The target was a bacterial CSD domain-containing protein.

Target sequence: MEVAIESRNIDMTPRWRAEIEERFADLEAGHGDLIHGRTTLTKNLRHRKDDRVAEAVVVVSLTGRHTITSRKKDKTFEEAIRGAFSAAEIELTKIRGKRATHEVRTTPLPPLRGVILKLFRDEGYGFILQDGGGEVYFHKNALHGLTFEDLEDGTEVVFNLEDGKKGPQATTVAPPPPAELLPSRV

Starting minibinder sequence: SPRVERALRVFKRYYGLSDEATRFIRRQLRETERDHPGLLESWNAYELWAYQVMHLAQWERENQ

Computed backbone of the complex, before any changes:
Amino acid sequence: MEVAIESRNIDMTPRWRAEIEERFADLEAGHGDLIHGRTTLTKNLRHRKDDRVAEAVVVVSLTGRHTITSRKKDKTFEEAIRGAFSAAEIELTKIRGKRATHEVRTTPLPPLRGVILKLFRDEGYGFILQDGGGEVYFHKNALHGLTFEDLEDGTEVVFNLEDGKKGPQATTVAPPPPAELLPSRV
Amino acid sequence: SPRVERALRVFKRYYGLSDEATRFIRRQLRETERDHPGLLESWNAYELWAYQVMHLAQWERENQ
């Protein structure tokens, strides 16, 4: 995800920049369809009974031309940043719910078969060689009914594929069905 | 469909699913048949199995 950080009427500190970058990374880890993030910090004028002079605006762009904007005012920039990112995650969760409902209304793509091609055991990921060719990335968190440490090159799997901004990725990786579900031979 | 119900019964046993998780997956399969008549019947056992895994993963995200 591309990140832009700006300030108005206040000098940006390395600590705030680092925190904002970390919070965008956390959002991207939880929401795989993010392409651009922007945070603007603004110091507003104090009013007689309102000392919330710190404002954070978070703008997040998703695939499919959706944009989320959240704004928070608080007494400190630390609180304003935290509040704006919390609100942004709530909005992202709502959008993901709507996208999931929309995807159910389209024809589901057939799931795929393949074999484990390569494992990066220390990093917790690997690649599947899908039937018909092509390598597909998977993370161990996508495994169901398989233990990453027990996988070997050539292990047969079934999986679901999802297109992402970093290329195709397996989202569920499982053992093939038990033999009792496979067709009998004549 | 008898074939789809048998696949779900075996899937439930294989993954040790609760009745709640099984009802969720059955609902997803029924919605797929409603929205795309004949699609599940056109899939082989590998495809139907992986489709059930996808809905199990969905259940886990929503109920963890």
């Amino acid at each position: 995800m591309e990140v832009a950080i700006e300030s108005r009427n206040i000098d940006m500190t390395p600590r705030w920049r680092a925190e904002i970058e970390e919070r965008f990374a956390d959002l991207e880890a939880g929401h795989g369809d993010l392409i651009h993030g922007r945070t603007t910090l603004t110091k507003n004028l104090r009013h007689r009974k309102d000392d919330r002079v710190a404002e954070a605006v978070v703008v997040v762009s998703l695939t499919g031309r959706h944009t989320i904007t959240s704004r928070k005012k608080d007494k400190t920039f630390e609180e304003a940043i935290r509040g704006a990112f919390s609100a942004a995650e709530i909005e992202l969760t709502k959008i993901r719910g709507k996208r999931a409902t929309h995807e159910v209304r389209t024809t589901p793509l057939p799931p795929l078969r393949g074999v484990i091609l390569k494992l990066f055991r220390d990093e917790g990921y690997g690649f599947i060689l899908q039937d018909g060719g092509g390598e597909v990335y998977f993370h161990k968190n996508a495994l169901h009914g398989l233990t990453f440490e027990d996988l070997e090159d050539g292990t047969e799997v079934v999986f679901n594929l999802e297109d992402g901004k970093k290329g195709p990725q397996a989202t569920t990786v499982a053992p093939p069905p038990p033999a009792e579900l496979l067709p009998s031979r004549v | 469909s008898p074939r789809v119900e048998r696949a779900l019964r075996v899937f439930k046993r294989y993954y040790g699913l609760s009745d709640e998780a099984t009802r969720f997956i059955r609902r997803q399969l029924r919605e797929t048949e409603r929205d795309h008549p004949g699609l599940l019947e056109s899939w082989n056992a590998y495809e139907l199995w992986a489709y059930q895994v996808m809905h199990l993963a969905q259940w886990e995200r929503e109920n963890q």

All structures and outcomes below were computed rather than measured, with each effect inferred by comparing predicted complexes.

## Variant 1: Y14Q

With the starting sequence as the baseline, Y14Q left predicted affinity about unchanged. Y14, in the binder's first helix, had rested against target P175 and P178, whereas glutamine only grazed P178. Binder H36, L39 and W43 also lost contacts with target T106 or P108. These interactions appeared dispensable here, but the mutation offered no gain and was not kept.

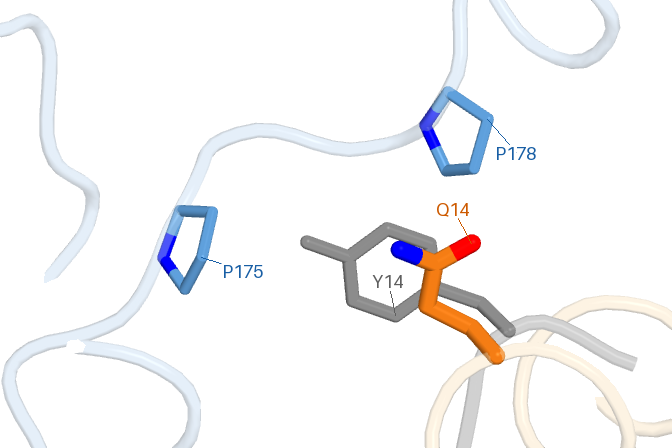
Y14Q beside target P175 and P178, with the old side chain in gray, the new one in orange and target residues in blue. The close-ups each come from a single predicted structure, whose polar contacts are dashed; the text follows the consensus of the predictions, so the two can differ.

## Variant 2: Y15L/E47F

Y15L/E47F was predicted to bind far more weakly than the parent sequence. In the parent, first-helix Y15 lay against target H144 and G145 and hydrogen-bonded to the H144 backbone, while third-helix E47 contacted target P111. Leucine cannot form that side-chain bond, and phenylalanine replaces a charge with a bulky ring. The variant could not be placed reliably on the target, and neither mutation could be singled out as the cause.

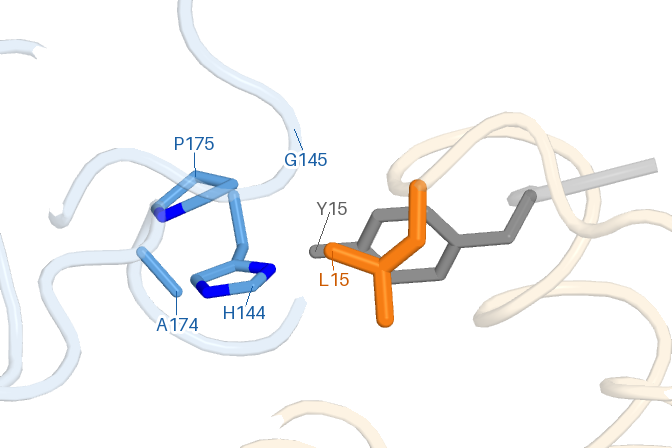
Y15L near target H144, G145, A174 and P175.

## Variant 3: M54K

The M54K variant was predicted to bind the target better. Both methionine and lysine at this third-helix position contacted target N160, and binder Y51 gained a contact with target P111. Lysine retains a long, flexible chain but adds a charged tip, which may suit the polar asparagine. M54K was carried into the parent sequence.

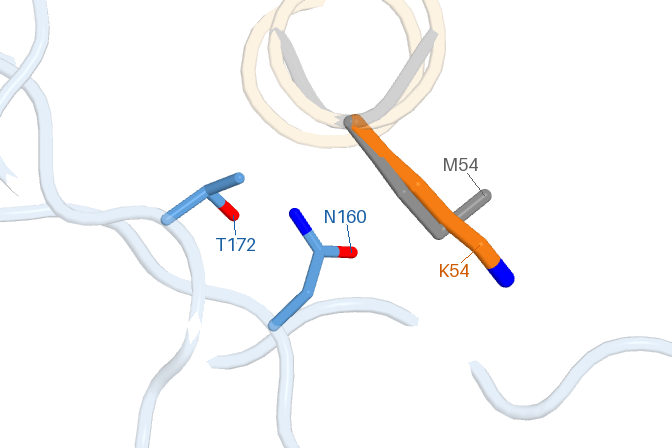
M54K near target N160 and T172, with the old binder overlaid on the new pose.

## Variant 4: R34K

Relative to the parent sequence, R34K did not appreciably alter the modelled association. Neither side chain at this second-helix position made lasting contact with the target, and the exchange preserved the positive charge. R34 was retained.

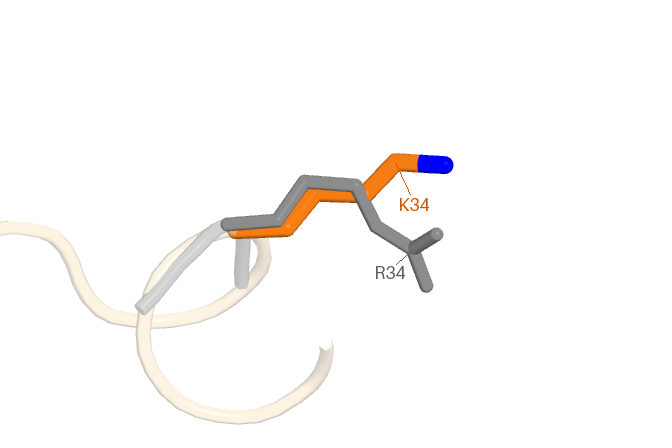
R34K, with the old binder overlaid on the new pose and no target residue close enough to show.

## Variant 5: V10M

Predicted binding strength for V10M was far lower than for the parent sequence. V10, in the first helix, had nestled against target P178, E180 and L181, but methionine kept only L181. A new hydrogen bond between binder Y46 and target R113 did not compensate. The site appeared to suit a compact side chain better than a long one.

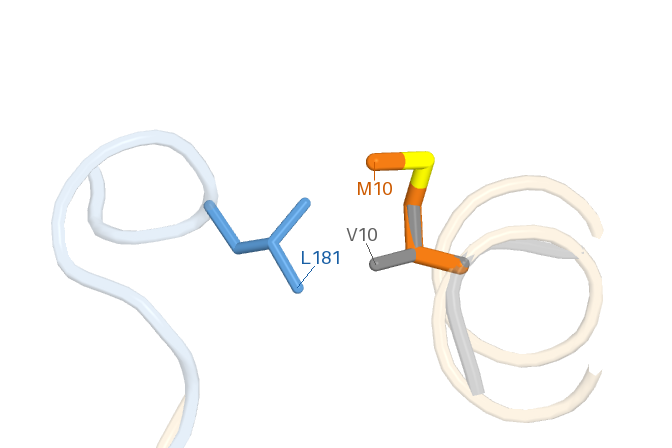
V10M beside target L181, with the old binder overlaid on the new pose.

## Variant 6: A45L

Against the parent baseline, A45L sharply lowered predicted affinity. Third-helix A45 had only brushed target P177, L181 and L182. Leucine made fuller contact with L181 and L182, and binder W49 gained contact with target P176. These added hydrophobic contacts did not explain the decline, although the larger side chain may have strained a close fit.

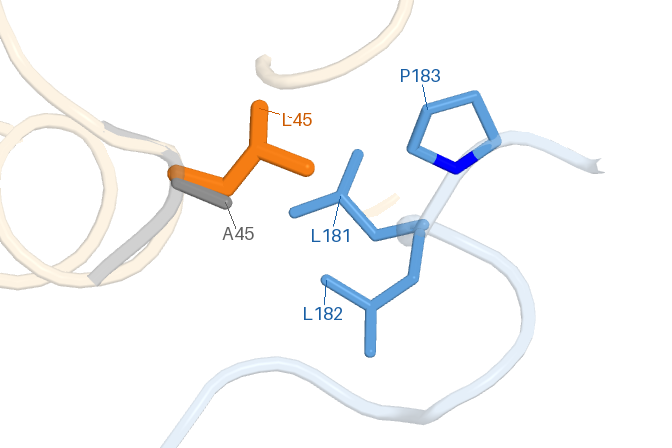
A45L near target L181, L182 and P183, with the old binder overlaid on the new pose.

## Variant 7: L39F/V53A

L39F/V53A gave weaker predicted binding than the parent sequence. At loop position 39, phenylalanine preserved leucine's contact with target P108. In the third helix, V53 had sat against target H144, T172 and A174, whereas alanine lost H144 and scarcely reached the others. Binder Y14 and A45 gained contacts with target P175 and L181, respectively. Reduced packing at position 53 was a plausible cause, but its effect was not isolated.

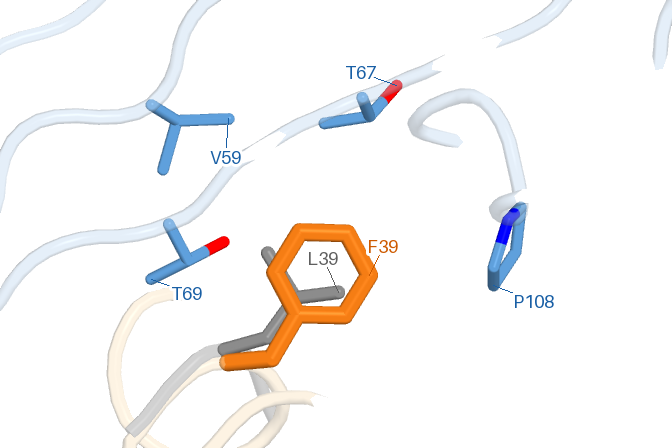
L39F near target V59, T67, T69 and P108, with the old binder overlaid on the new pose.

## Variant 8: V10L

The V10L variant was predicted to bind much worse. Leucine retained target E180 and L181 but, like methionine, lost P178. Binder R6 also lost contact with target L181, while binder E47 gained target P110. Hydrophobicity alone therefore seemed insufficient at position 10, where valine's short, β-branched shape probably mattered.

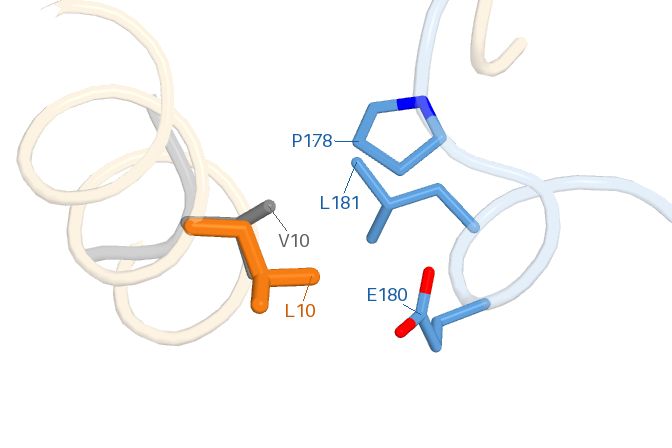
V10L beside target P178, E180 and L181.

## Variant 9: Y51L/V53A

Relative to the parent sequence, Y51L/V53A weakened the modelled association. The ring of third-helix Y51 had spanned target P108 and P111, a favorable pairing of aromatic and proline rings, whereas leucine only grazed P111. A53 again gave up most of valine's packing. New contacts from binder Y14, W43 and A45 did not offset the changes. Both variants containing V53A fared worse, which implicated it without excluding the accompanying mutations.

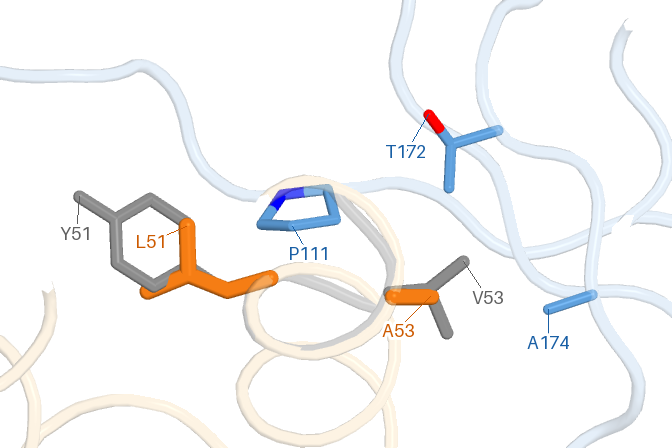
Y51L/V53A near target P111, T172 and A174, with the old binder overlaid on the new pose.

## Variant 10: A7P/E31R

Predicted binding strength for A7P/E31R was higher than for the parent sequence. At first-helix position 7, alanine and proline both lay at the edge of contact with target L181. At second-helix position 31, neither glutamate nor arginine engaged the target consistently. The binder shifted on the target, perhaps through an altered backbone or the charge reversal, but direct contacts did not explain the gain. Both mutations were carried forward, their separate contributions unknown.

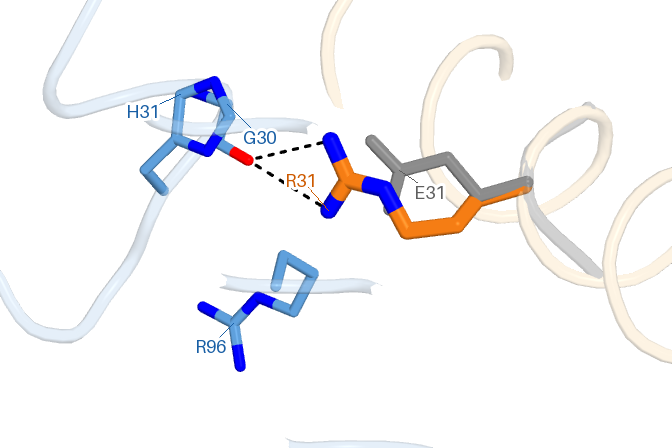
E31R near target G30, H31 and R96, with the old binder overlaid on the new pose.

## Variant 11: E62R

With the new parent sequence as the baseline, E62R kept predicted affinity about level. Position 62, near the end of the third helix, stayed clear of steady target contact with either charge. Binder P7 settled against target L181 without evident benefit, and E62 was retained.

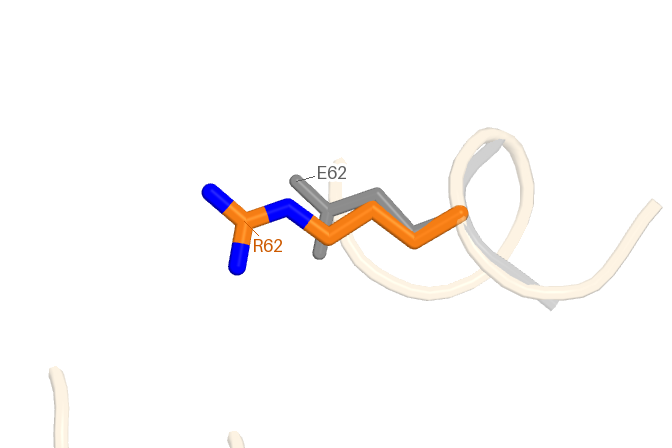
E62R, with the old binder overlaid on the new pose and no target residue within drawing range.

## Variant 12: K54L

K54L was far weaker than the parent sequence in predicted binding. Leucine still contacted target N160, but binder Y15 lost its hydrogen bond to the target H144 backbone. Together with M54K, this suggested that position 54 favored a long chain with a charged tip over either hydrophobic alternative.

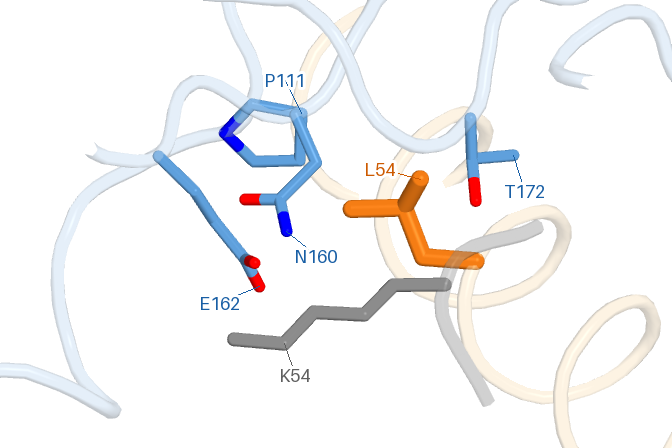
K54L near target P111, N160, E162 and T172.

## Variant 13: V10H

The V10H variant was predicted to bind considerably worse. Of valine's target partners, histidine kept only L181. Binder R6 lost its hydrogen bond to the target E180 backbone, binder R13 its salt bridge with E180, and binder Y15 its bond to target H144. As with V10M, binder Y46 gained a hydrogen bond to target R113. Every larger residue tested at position 10 lost target P178, consistent with a tight size limit.

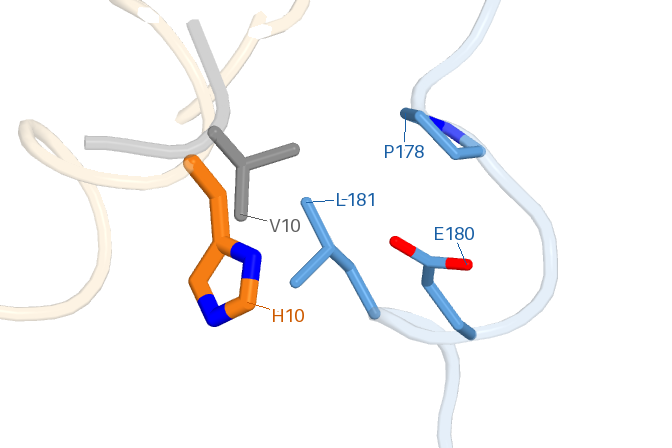
V10H beside target P178, E180 and L181.

## Variant 14: F24N/E47M

Relative to the parent sequence, F24N/E47M greatly weakened the predicted association. Second-helix F24 had no lasting target contact, while binder E47 lay against target P110 and P111. No reliable bound arrangement emerged for the variant. Asparagine may have disturbed the binder's own hydrophobic packing, or the glutamate may have been needed. Both hydrophobic replacements of E47 accompanied large losses, but neither was tested alone.

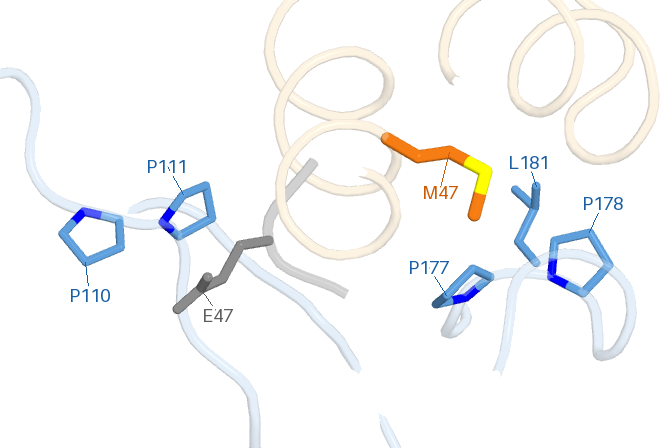
E47M near target P110, P111, P177, P178 and L181, with the variant overlaid on the earlier design's pose.

## Variant 15: A50G

Predicted binding strength for A50G was higher than for the parent sequence. Third-helix A50 had contacted target P111 and V158, and glycine gave these up while preserving the backbone hydrogen bond to target N160. Binder E47 also lost target P111. However, binder Y15 gained contact with target G145, binder W43 with target L109, and binder Y46 hydrogen-bonded to target R113. Although glycine usually destabilizes helices, removing the methyl group may have let neighboring residues seat better. A50G was kept.

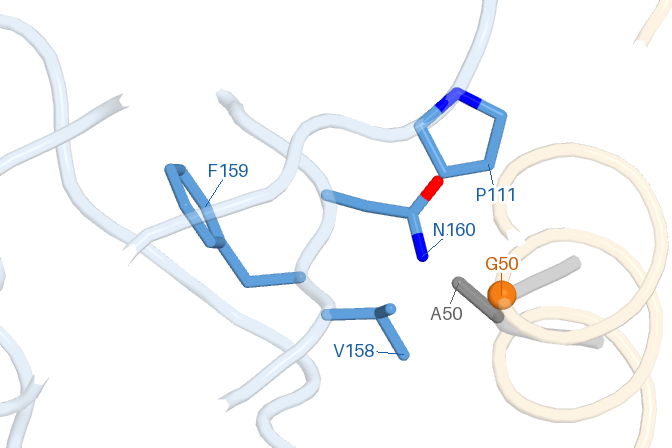
A50G near target P111, V158, F159 and N160.

## Final design and target preferences

The best design combined A7P/E31R/A50G/M54K. It was predicted to bind far better than the starting sequence, with a confidently modelled interface.

Final sequence: SPRVERPLRVFKRYYGLSDEATRFIRRQLRRTERDHPGLLESWNAYELWGYQVKHLAQWERENQ

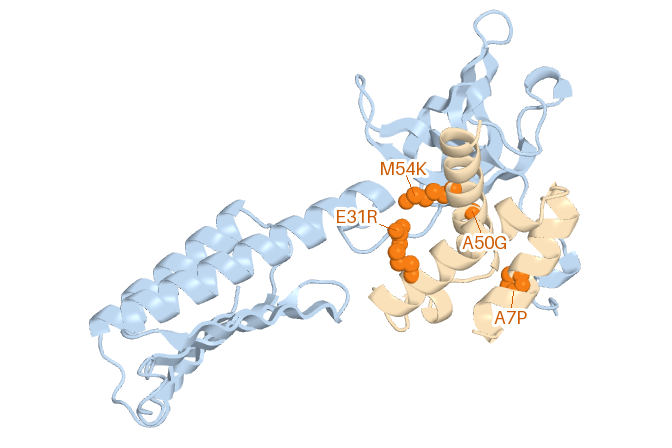
The final complex, with the target in pale blue, the binder in pale orange and side chains that differ from the start as orange spheres.

The modelled interface relied on binder rings covering the target's proline-rich loops. Binder W43 and Y51, together with H36 and L39, covered target T107–P111, while binder Y46 and W49 lay along target P175–L182. Polar links ran from binder R6 and R13 to target E180, from Y15 and E60 to target H144, and from Y46 to target R113. Many of these residues were never varied, so their importance was inferred from contacts alone.

The predictions favored compact valine at binder position 10 against target P178, E180 and L181, and alanine over leucine at 45. Beside target N160, they favored glycine at 50 and lysine at 54. P7 and R31 were favored as a pair. Retaining F24, Y15, E47, Y51 and V53 was supported less directly, by double mutants only, while positions 14, 34 and 62 tolerated the replacements tested. The predictions argued against added bulk at 10 or 45 and a hydrophobic residue at 54, and overall favored a close fit over simply adding hydrophobic contact.